# Side-chain changes in a minibinder against a DUF924 domain-containing protein

The starting design was a helical minibinder of 74 residues, modelled against a DUF924 domain-containing protein. Nothing here rests on binding measurements: every structure and every effect is a prediction.

Target sequence: MQAQDILNFWFDPNHRSLWFAKSDEFDAKIRESFADIHHQAAQAELWSWRQTPEGRLAEIIVLDQFSRNLYRDQAQAFAYDSLALALSQEAISLQLDAQLSPEQRSFLYMPFMHSESKQIHEFALKLFQRLGNEINLNFEKKHKVIIDRFGRYPHRNAILGRSSTADELEFLTQPNSSF

Starting design: MSEELKEILEEVVEELKKFAKKNYKIDYNSVMQIAEYFLYQHGINDLKSFDELLEMVEKYLKDNGDDDSLFSVF

Structure prediction before any mutation:
Amino acid sequence: MQAQDILNFWFDPNHRSLWFAKSDEFDAKIRESFADIHHQAAQAELWSWRQTPEGRLAEIIVLDQFSRNLYRDQAQAFAYDSLALALSQEAISLQLDAQLSPEQRSFLYMPFMHSESKQIHEFALKLFQRLGNEINLNFEKKHKVIIDRFGRYPHRNAILGRSSTADELEFLTQPNSSF
Amino acid sequence: MSEELKEILEEVVEELKKFAKKNYKIDYNSVMQIAEYFLYQHGINDLKSFDELLEMVEKYLKDNGDDDSLFSVF
Repeated sequence: MQAQDILNFWFDPNHRSLWFAKSDEFDAKIRESFADIHHQAAQAELWSWRQTPEGRLAEIIVLDQFSRNLYRDQAQAFAYDSLALALSQEAISLQLDAQLSPEQRSFLYMPFMHSESKQIHEFALKLFQRLGNEINLNFEKKHKVIIDRFGRYPHRNAILGRSSTADELEFLTQPNSSF
Repeated sequence: MSEELKEILEEVVEELKKFAKKNYKIDYNSVMQIAEYFLYQHGINDLKSFDELLEMVEKYLKDNGDDDSLFSVF
């Protein structure tokens, strides 16, 4: 399994719209094809992929995106977010994100949007501003508003076994409270 | 702009119909991201066009409420 196999799969025109759906069929494809590589990524065994910007992106997609497909509605979906974020931070510090397409860069930056850190969202705002897509920037702003208000994503509380505050419970009754 | 958004609306609706036929779960955030994706494919990334397209999608879904429960699982 090579890093390019991840990118070919994820950016396949037939798969791109499935990024936004909860598809048992798509989740099963990822499990059948990439469960073993996800296990290796979770153990940080794919460090040879970090020799190229594309390989770094592939590792980040496996950790940030495939975790959510493999462990939908489970705490483990979020268990690798910090590793994906650290890898994204390193790629950015080396200015390797500049060598990726805008669509690829949006996924390189996605671990920042998924963070429950106020400080990380300050950087996320700047990254998505630099991306040059008003709609994607607006998505980050919506995420940042939640983190600025609560310091976490309330819709993850049940999954993570975290007790919600009264303010969070009220927020969860609103139509745009989950992602 | 309006004509291009009508083409994009058709693409969004076609994709949503495919998801409904396959019984995929979609919510309003899914619809927003699908709309953004097809706008991006047409080189469009401003919020005005995005909001306009979303209104068109919402109107379509309301006018075609018997179109196989696009939101039946959300």

The binder lay across two main stretches of the target. Its first helix and the following loop met target residues Arg16 to Glu25, while a later loop and its third helix met target residues Gly132 to Phe139. Between them, the binder's second helix covered the target's Phe20, Ile135 and Phe139.

Each mutant was compared with the template, meaning the best design up to that point. All changes refer to binder residues.

## 1. N45T

Binder Asn45, in the loop before the third helix, hydrogen-bonded to the backbone of target Gly132 and rested against Asn133. Its own backbone paired with that of target Glu134 and Ile135.

With threonine here, predicted affinity rose, and N45T entered the template. Thr45 gave up the bond to Gly132 but kept the other contacts, so that bond was evidently dispensable. A β-branched side chain restricts the backbone and may have steadied the loop in its pairing conformation.

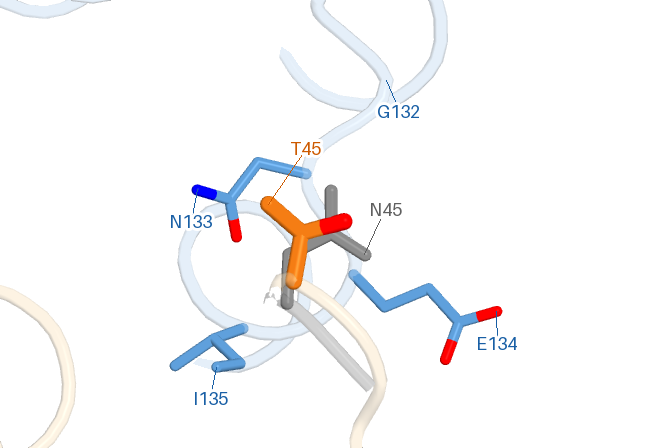
The N45T site, with the old side chain in gray, the new one in orange, and target Gly132, Asn133, Glu134 and Ile135 in blue. These views use one predicted model apiece and draw its polar contacts as dashes; some don't hold up in repeat predictions, and the text doesn't count them.

## 2. Y24H

In the template, binder Tyr24 reached from the loop after the first helix to lie against target Leu18, Ala21 and Ser23. It also hydrogen-bonded to the target's Ser23 and Glu25.

Predicted affinity fell sharply, and the change was dropped. His24 retained only its packing against Ser23. Binder Lys25 also lost hold of target Lys22, and binder Tyr28 left target Asn176. The smaller, more polar ring probably could not both cover the nonpolar surface and reach the hydrogen-bond partners.

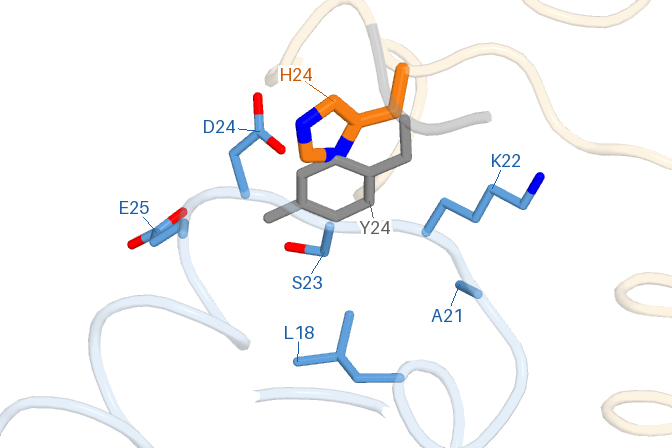
Y24H beside target Leu18, Ala21, Ser23 and Glu25.

## 3. Y24Q

This mutant replaced the same tyrosine with glutamine, offering a flexible amide to target Leu18, Ala21, Ser23 and Glu25.

The result was a fall in predicted affinity, less severe than with histidine, and Tyr24 stayed. Gln24 hydrogen-bonded to target Ser23 but made none of the ring's packing contacts, and binder Lys25 and Tyr28 again lost their partners. Both substitutions suggest that tyrosine's broad ring and distant hydroxyl helped position the surrounding segment.

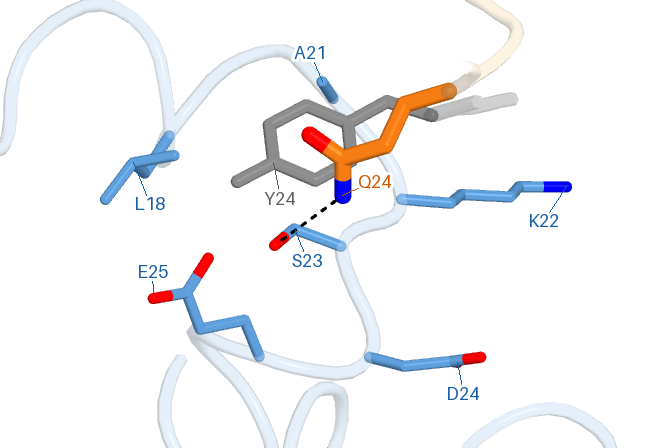
Y24Q with target Leu18, Ala21, Ser23 and Glu25.

## 4. Q33F

Binder Gln33, on the second helix, packed against target Phe20 and Phe139. Phenylalanine placed another aromatic ring in their company.

A large fall in predicted affinity followed, so the template kept glutamine. Phe33 touched the same partners, and the contacts alone do not explain the loss. A rigid ring may have fitted poorly where a slender side chain could adapt.

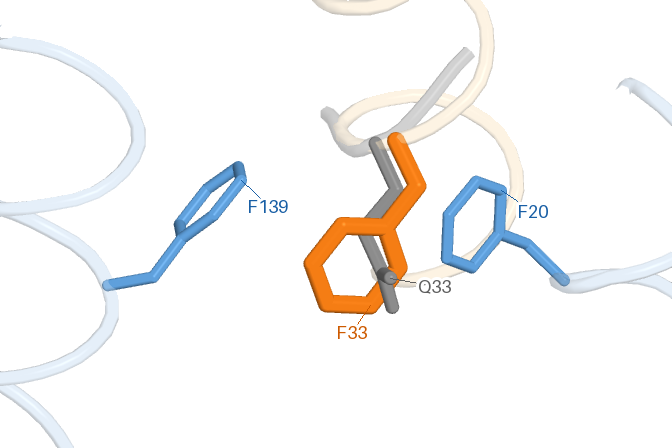
Q33F alongside target Phe20 and Phe139.

## 5. K25Q

The loop residue Lys25 of the binder lay against target Lys22, and their backbones were hydrogen-bonded. Glutamine removed the binder's positive charge at this spot.

Predicted affinity was essentially unchanged, and the change was not retained. Gln25 preserved both interactions. A backbone bond needs no particular side chain, and any repulsion between the lysines was apparently of little consequence.

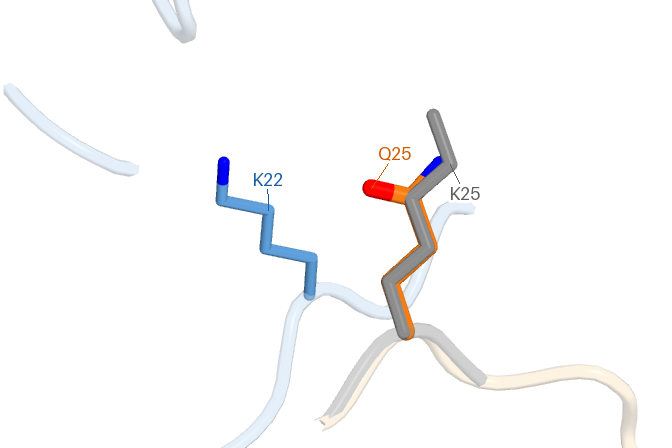
K25Q next to target Lys22.

## 6. M32E

Binder Met32, on the second helix, rested on target Phe139. Glutamate exchanged its nonpolar tip for a negative charge.

This change raised predicted affinity and joined N45T in the template. Glu32 still packed against Phe139 and now formed a salt bridge with target Lys142. Glutamate probably suited this boundary between nonpolar and charged surface because its methylene groups could lie on the ring while its carboxylate reached the lysine.

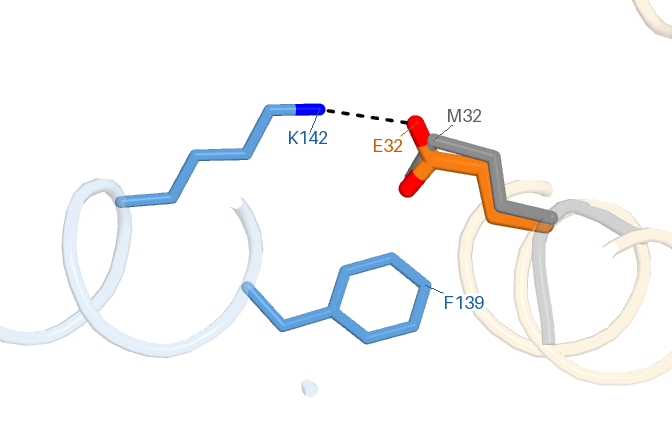
M32E near target Phe139 and Lys142.

## 7. K25E

Here binder Lys25, which packed against target Lys22 and paired with its backbone, had its charge reversed.

Predicted affinity fell steeply, and the template was left as it was. The mutant could not be placed on the target with confidence, so no new contacts could be read. An opposite charge beside Lys22 would seem favorable, and without a reliable structure the loss remained unexplained.

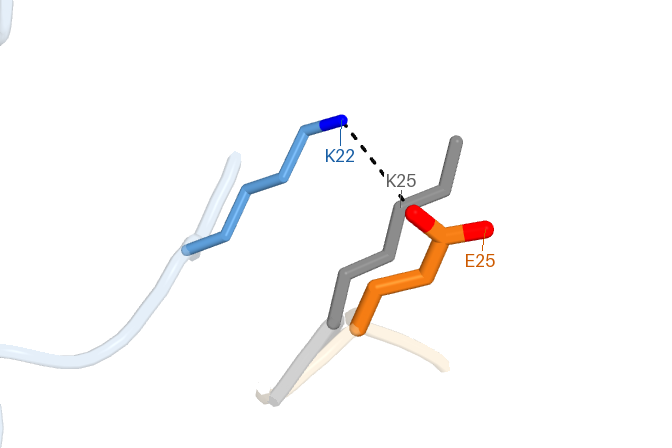
K25E and target Lys22.

## 8. S72D

Binder Ser72, on the fourth helix, had no lasting contact with the target. Aspartate added a negative charge there.

Predicted affinity held about level, and serine was kept. Asp72 likewise stayed clear of the target, which probably explains the indifference. Binder Leu39 picked up a contact with target Ile135, without evident benefit.

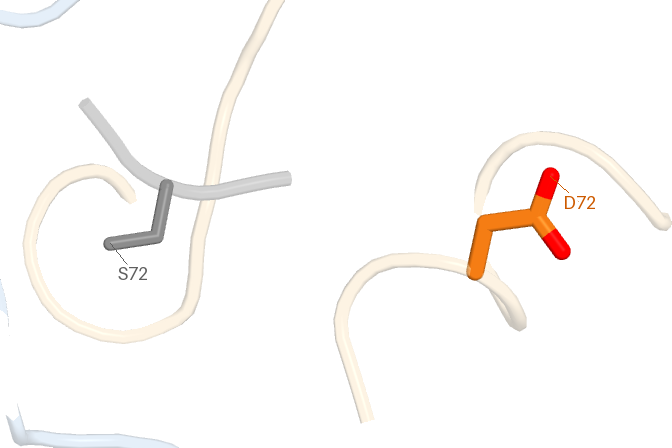
S72D, with the old binder laid onto the new pose and no target residue near enough to be drawn.

## 9. K25E + F50Y + G65P

This mutant combined the charge reversal beside target Lys22 with changes elsewhere in the binder. Phe50, on the third helix, had packed against target Ile135 and Phe139, whereas the loop residue Gly65 had no steady partner.

Together they caused a large fall in predicted affinity, and none was carried forward. Binder Glu25 kept the lysine's contacts and added a salt bridge to target Lys22. However, Tyr50 lost Phe139, and Pro65 stayed off the target. Binder Tyr37 gained contact with target Ser17 while binder Glu15 lost it, and binder Tyr24 lost its bond to target Glu25.

A hydroxyl might have disturbed the nonpolar patch, or proline might have strained its loop, but the blame could not be assigned. A new salt bridge was no guarantee of improvement.

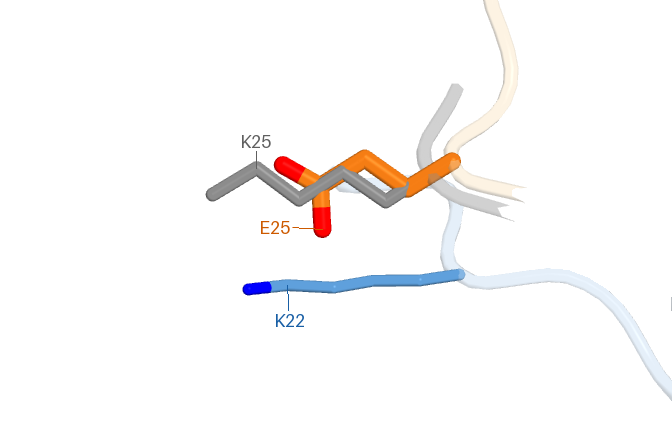
The K25E change of this mutant, beside target Lys22.

## 10. Q33F

Phenylalanine again replaced binder Gln33 against target Phe20 and Phe139, this time in a template that contained Glu32.

Once more predicted affinity fell greatly, and Gln33 remained. Phe33 contacted both rings, and hydrogen bonds even appeared from binder Asn29 to the backbone of target Ser178 and from binder Glu36 to target Asn136. The contacts again offered no explanation, although the same result in two templates strengthened the inference that the ring fitted poorly.

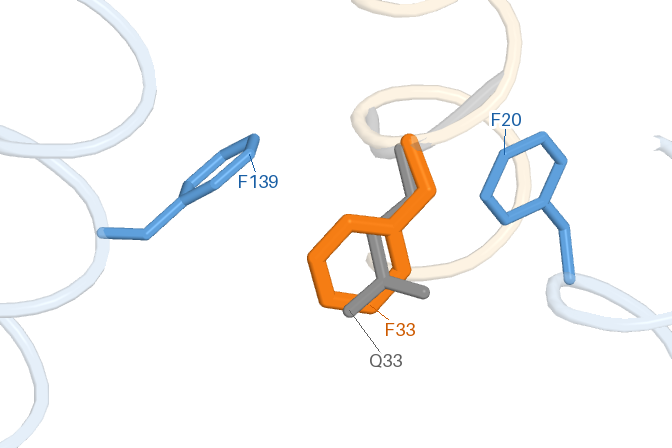
Q33F in the Glu32 template, with target Phe20 and Phe139.

## 11. L47R

Binder Leu47, on the third helix, packed against target Glu134, Ile135 and Asn138 and made a backbone hydrogen bond to Glu134. Arginine brought a long, positive side chain to this partly acidic surface.

Predicted affinity fell, and leucine was retained. Arg47 kept the backbone bond and the contact with Asn138, to which it added a hydrogen bond. It no longer packed against Glu134 or Ile135, however, and formed no salt bridge. Farther away, packing was lost between binder Lys25 and target Lys22, and between binder Asn29 and target Phe179. The new polar contact probably could not replace leucine's compact, nonpolar fit.

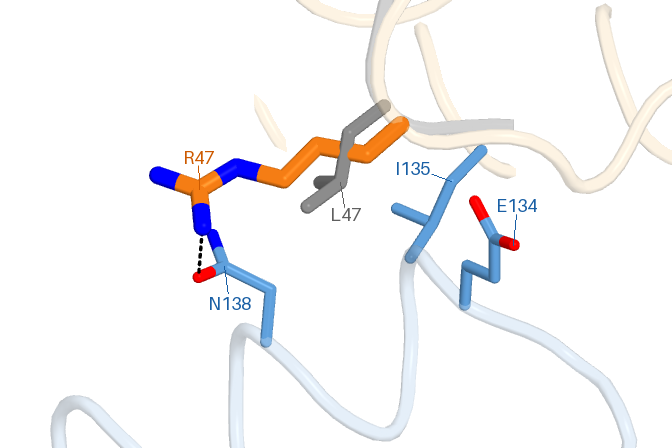
L47R among target Glu134, Ile135 and Asn138.

## 12. L47D

The same binder leucine, lying on target Glu134, Ile135 and Asn138, was next exchanged for the short, acidic aspartate.

The fall in predicted affinity was large, and this mutant too was set aside. No dependable binding arrangement emerged, so any reason is tentative. Aspartate would offer little nonpolar surface and would put a negative charge near Glu134. Neither charge tested here could stand in for leucine.

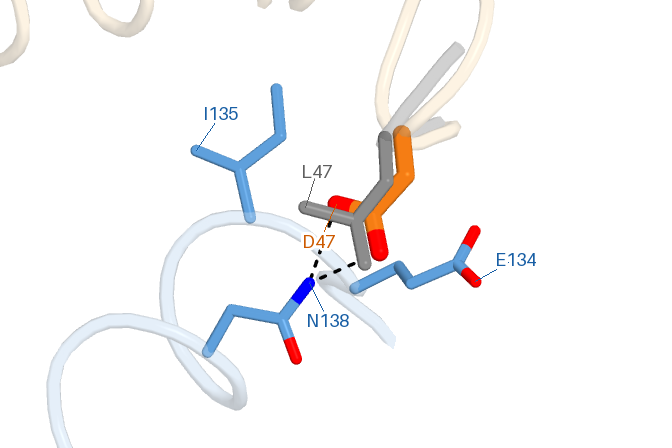
L47D with target Glu134, Ile135 and Asn138.

## 13. F19M + K25E + Y37L

Binder Phe19, on the first helix, had packed against target Ser17, Leu18 and Ala21, and binder Tyr37, on the second, against target Arg16 and Phe20. Both rings gave way to aliphatic side chains, together with the charge reversal beside target Lys22.

Predicted affinity rose, and all three changes passed into the template. Leu37 kept the tyrosine's partners and added Ser17, while Met19 only grazed Ser17 and Ala21. Binder Glu25 kept the backbone bond and packing with target Lys22, without a salt bridge. Binder Tyr40 gained contact with target Glu103, and binder Tyr24 lost target Ala21.

Less bulk may have let the second helix settle more snugly, but no single change could be credited. K25E had lowered predicted affinity on its own, so its effect seemed to depend on the accompanying changes.

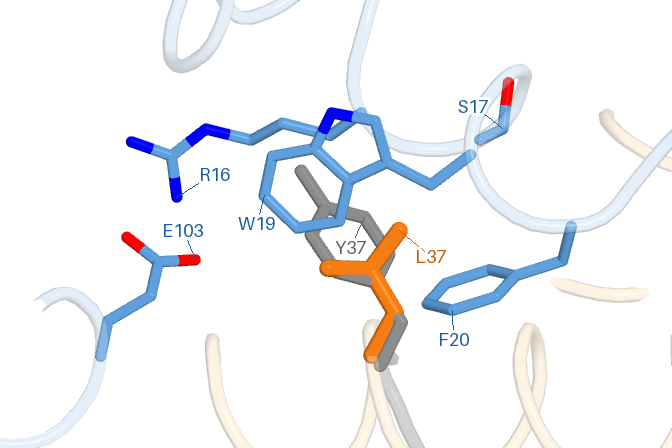
The Y37L change of this mutant, with target Arg16, Ser17, Trp19, Phe20 and Glu103.

## 14. E7K + N64H + F74L

These changes affected binder Glu7 in the first helix, Asn64 in a loop and Phe74 at the C-terminus. None of these residues had consistently touched the target.

Predicted affinity showed no clear change, and the template stood. The replacements also stayed off the interface, which probably accounts for their small combined effect.

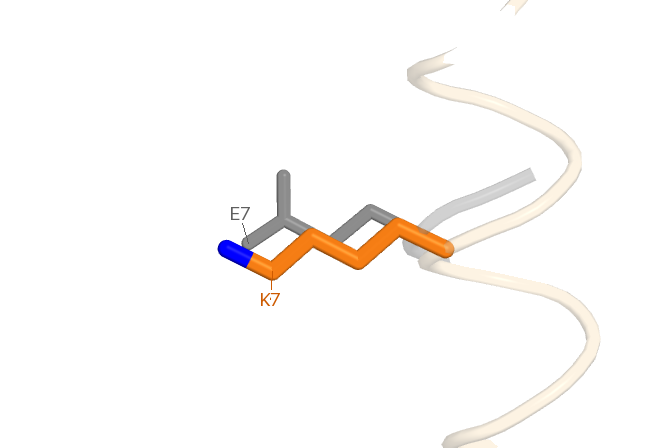
The E7K change of this mutant, with no target residue close enough to appear.

## 15. D51E

Binder Asp51, on the third helix, had no stable contact with the target. Glutamate lengthened it by one methylene group and preserved its charge.

The mutant matched the template closely in predicted affinity and was not adopted. Glu51 found no partner either, so the extra reach apparently had nothing to act on.

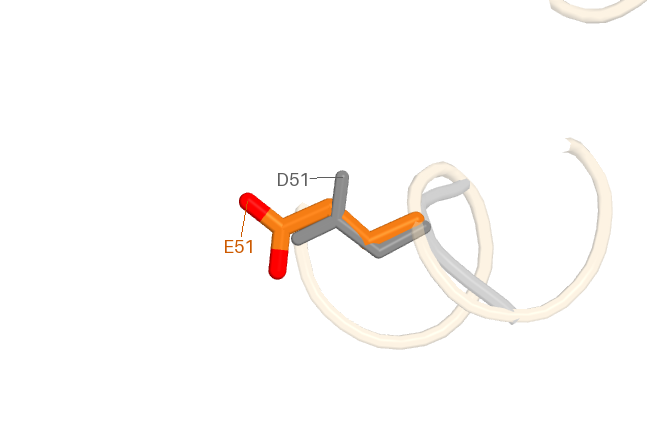
D51E, with no target residue within drawing distance.

## The resulting design

The best design was mutant 13, carrying F19M + K25E + M32E + Y37L + N45T. Its predicted affinity was far above that of the starting design, and its interface was modelled with confidence.

Final design: MSEELKEILEEVVEELKKMAKKNYEIDYNSVEQIAELFLYQHGITDLKSFDELLEMVEKYLKDNGDDDSLFSVF

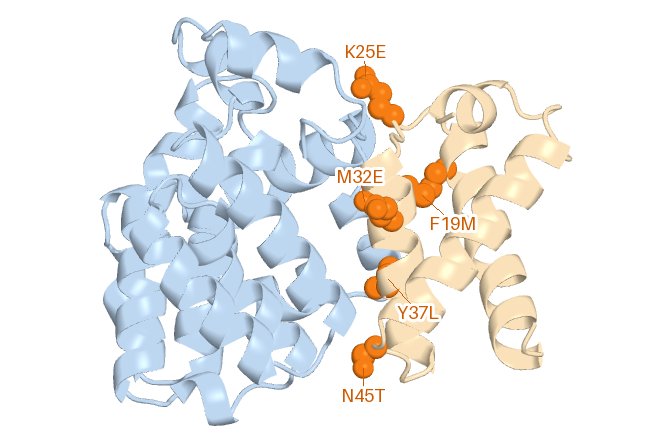
The whole final complex, with the target in pale blue, the binder in pale orange and the side chains that differ from the start as orange spheres.

## What this target wants from a binder

The predictions favored a helix laid across target Phe20, Ile135 and Phe139. Along it, binder position 33 did better with slender glutamine than with phenylalanine, and position 32 benefited from a glutamate that could touch Phe139 and reach target Lys142. Binder Ile34, Glu36 and Phe50 also covered this patch, though none was tested alone.

On one flank, the models preferred tyrosine at binder position 24, packing against target Leu18 and hydrogen-bonding to target Glu25. On the other, they favored threonine at position 45, its backbone paired with target Glu134 and Ile135, and nonpolar leucine at 47. Met19, Glu25 and Leu37 of the binder were supported only as a set.

The predictions argued against smaller polar residues at binder position 24, phenylalanine at 33, either charge at 47, and K25E on its own. Changes away from the interface offered little, and new hydrogen bonds or salt bridges accompanied a gain in predicted affinity only where the existing packing was preserved.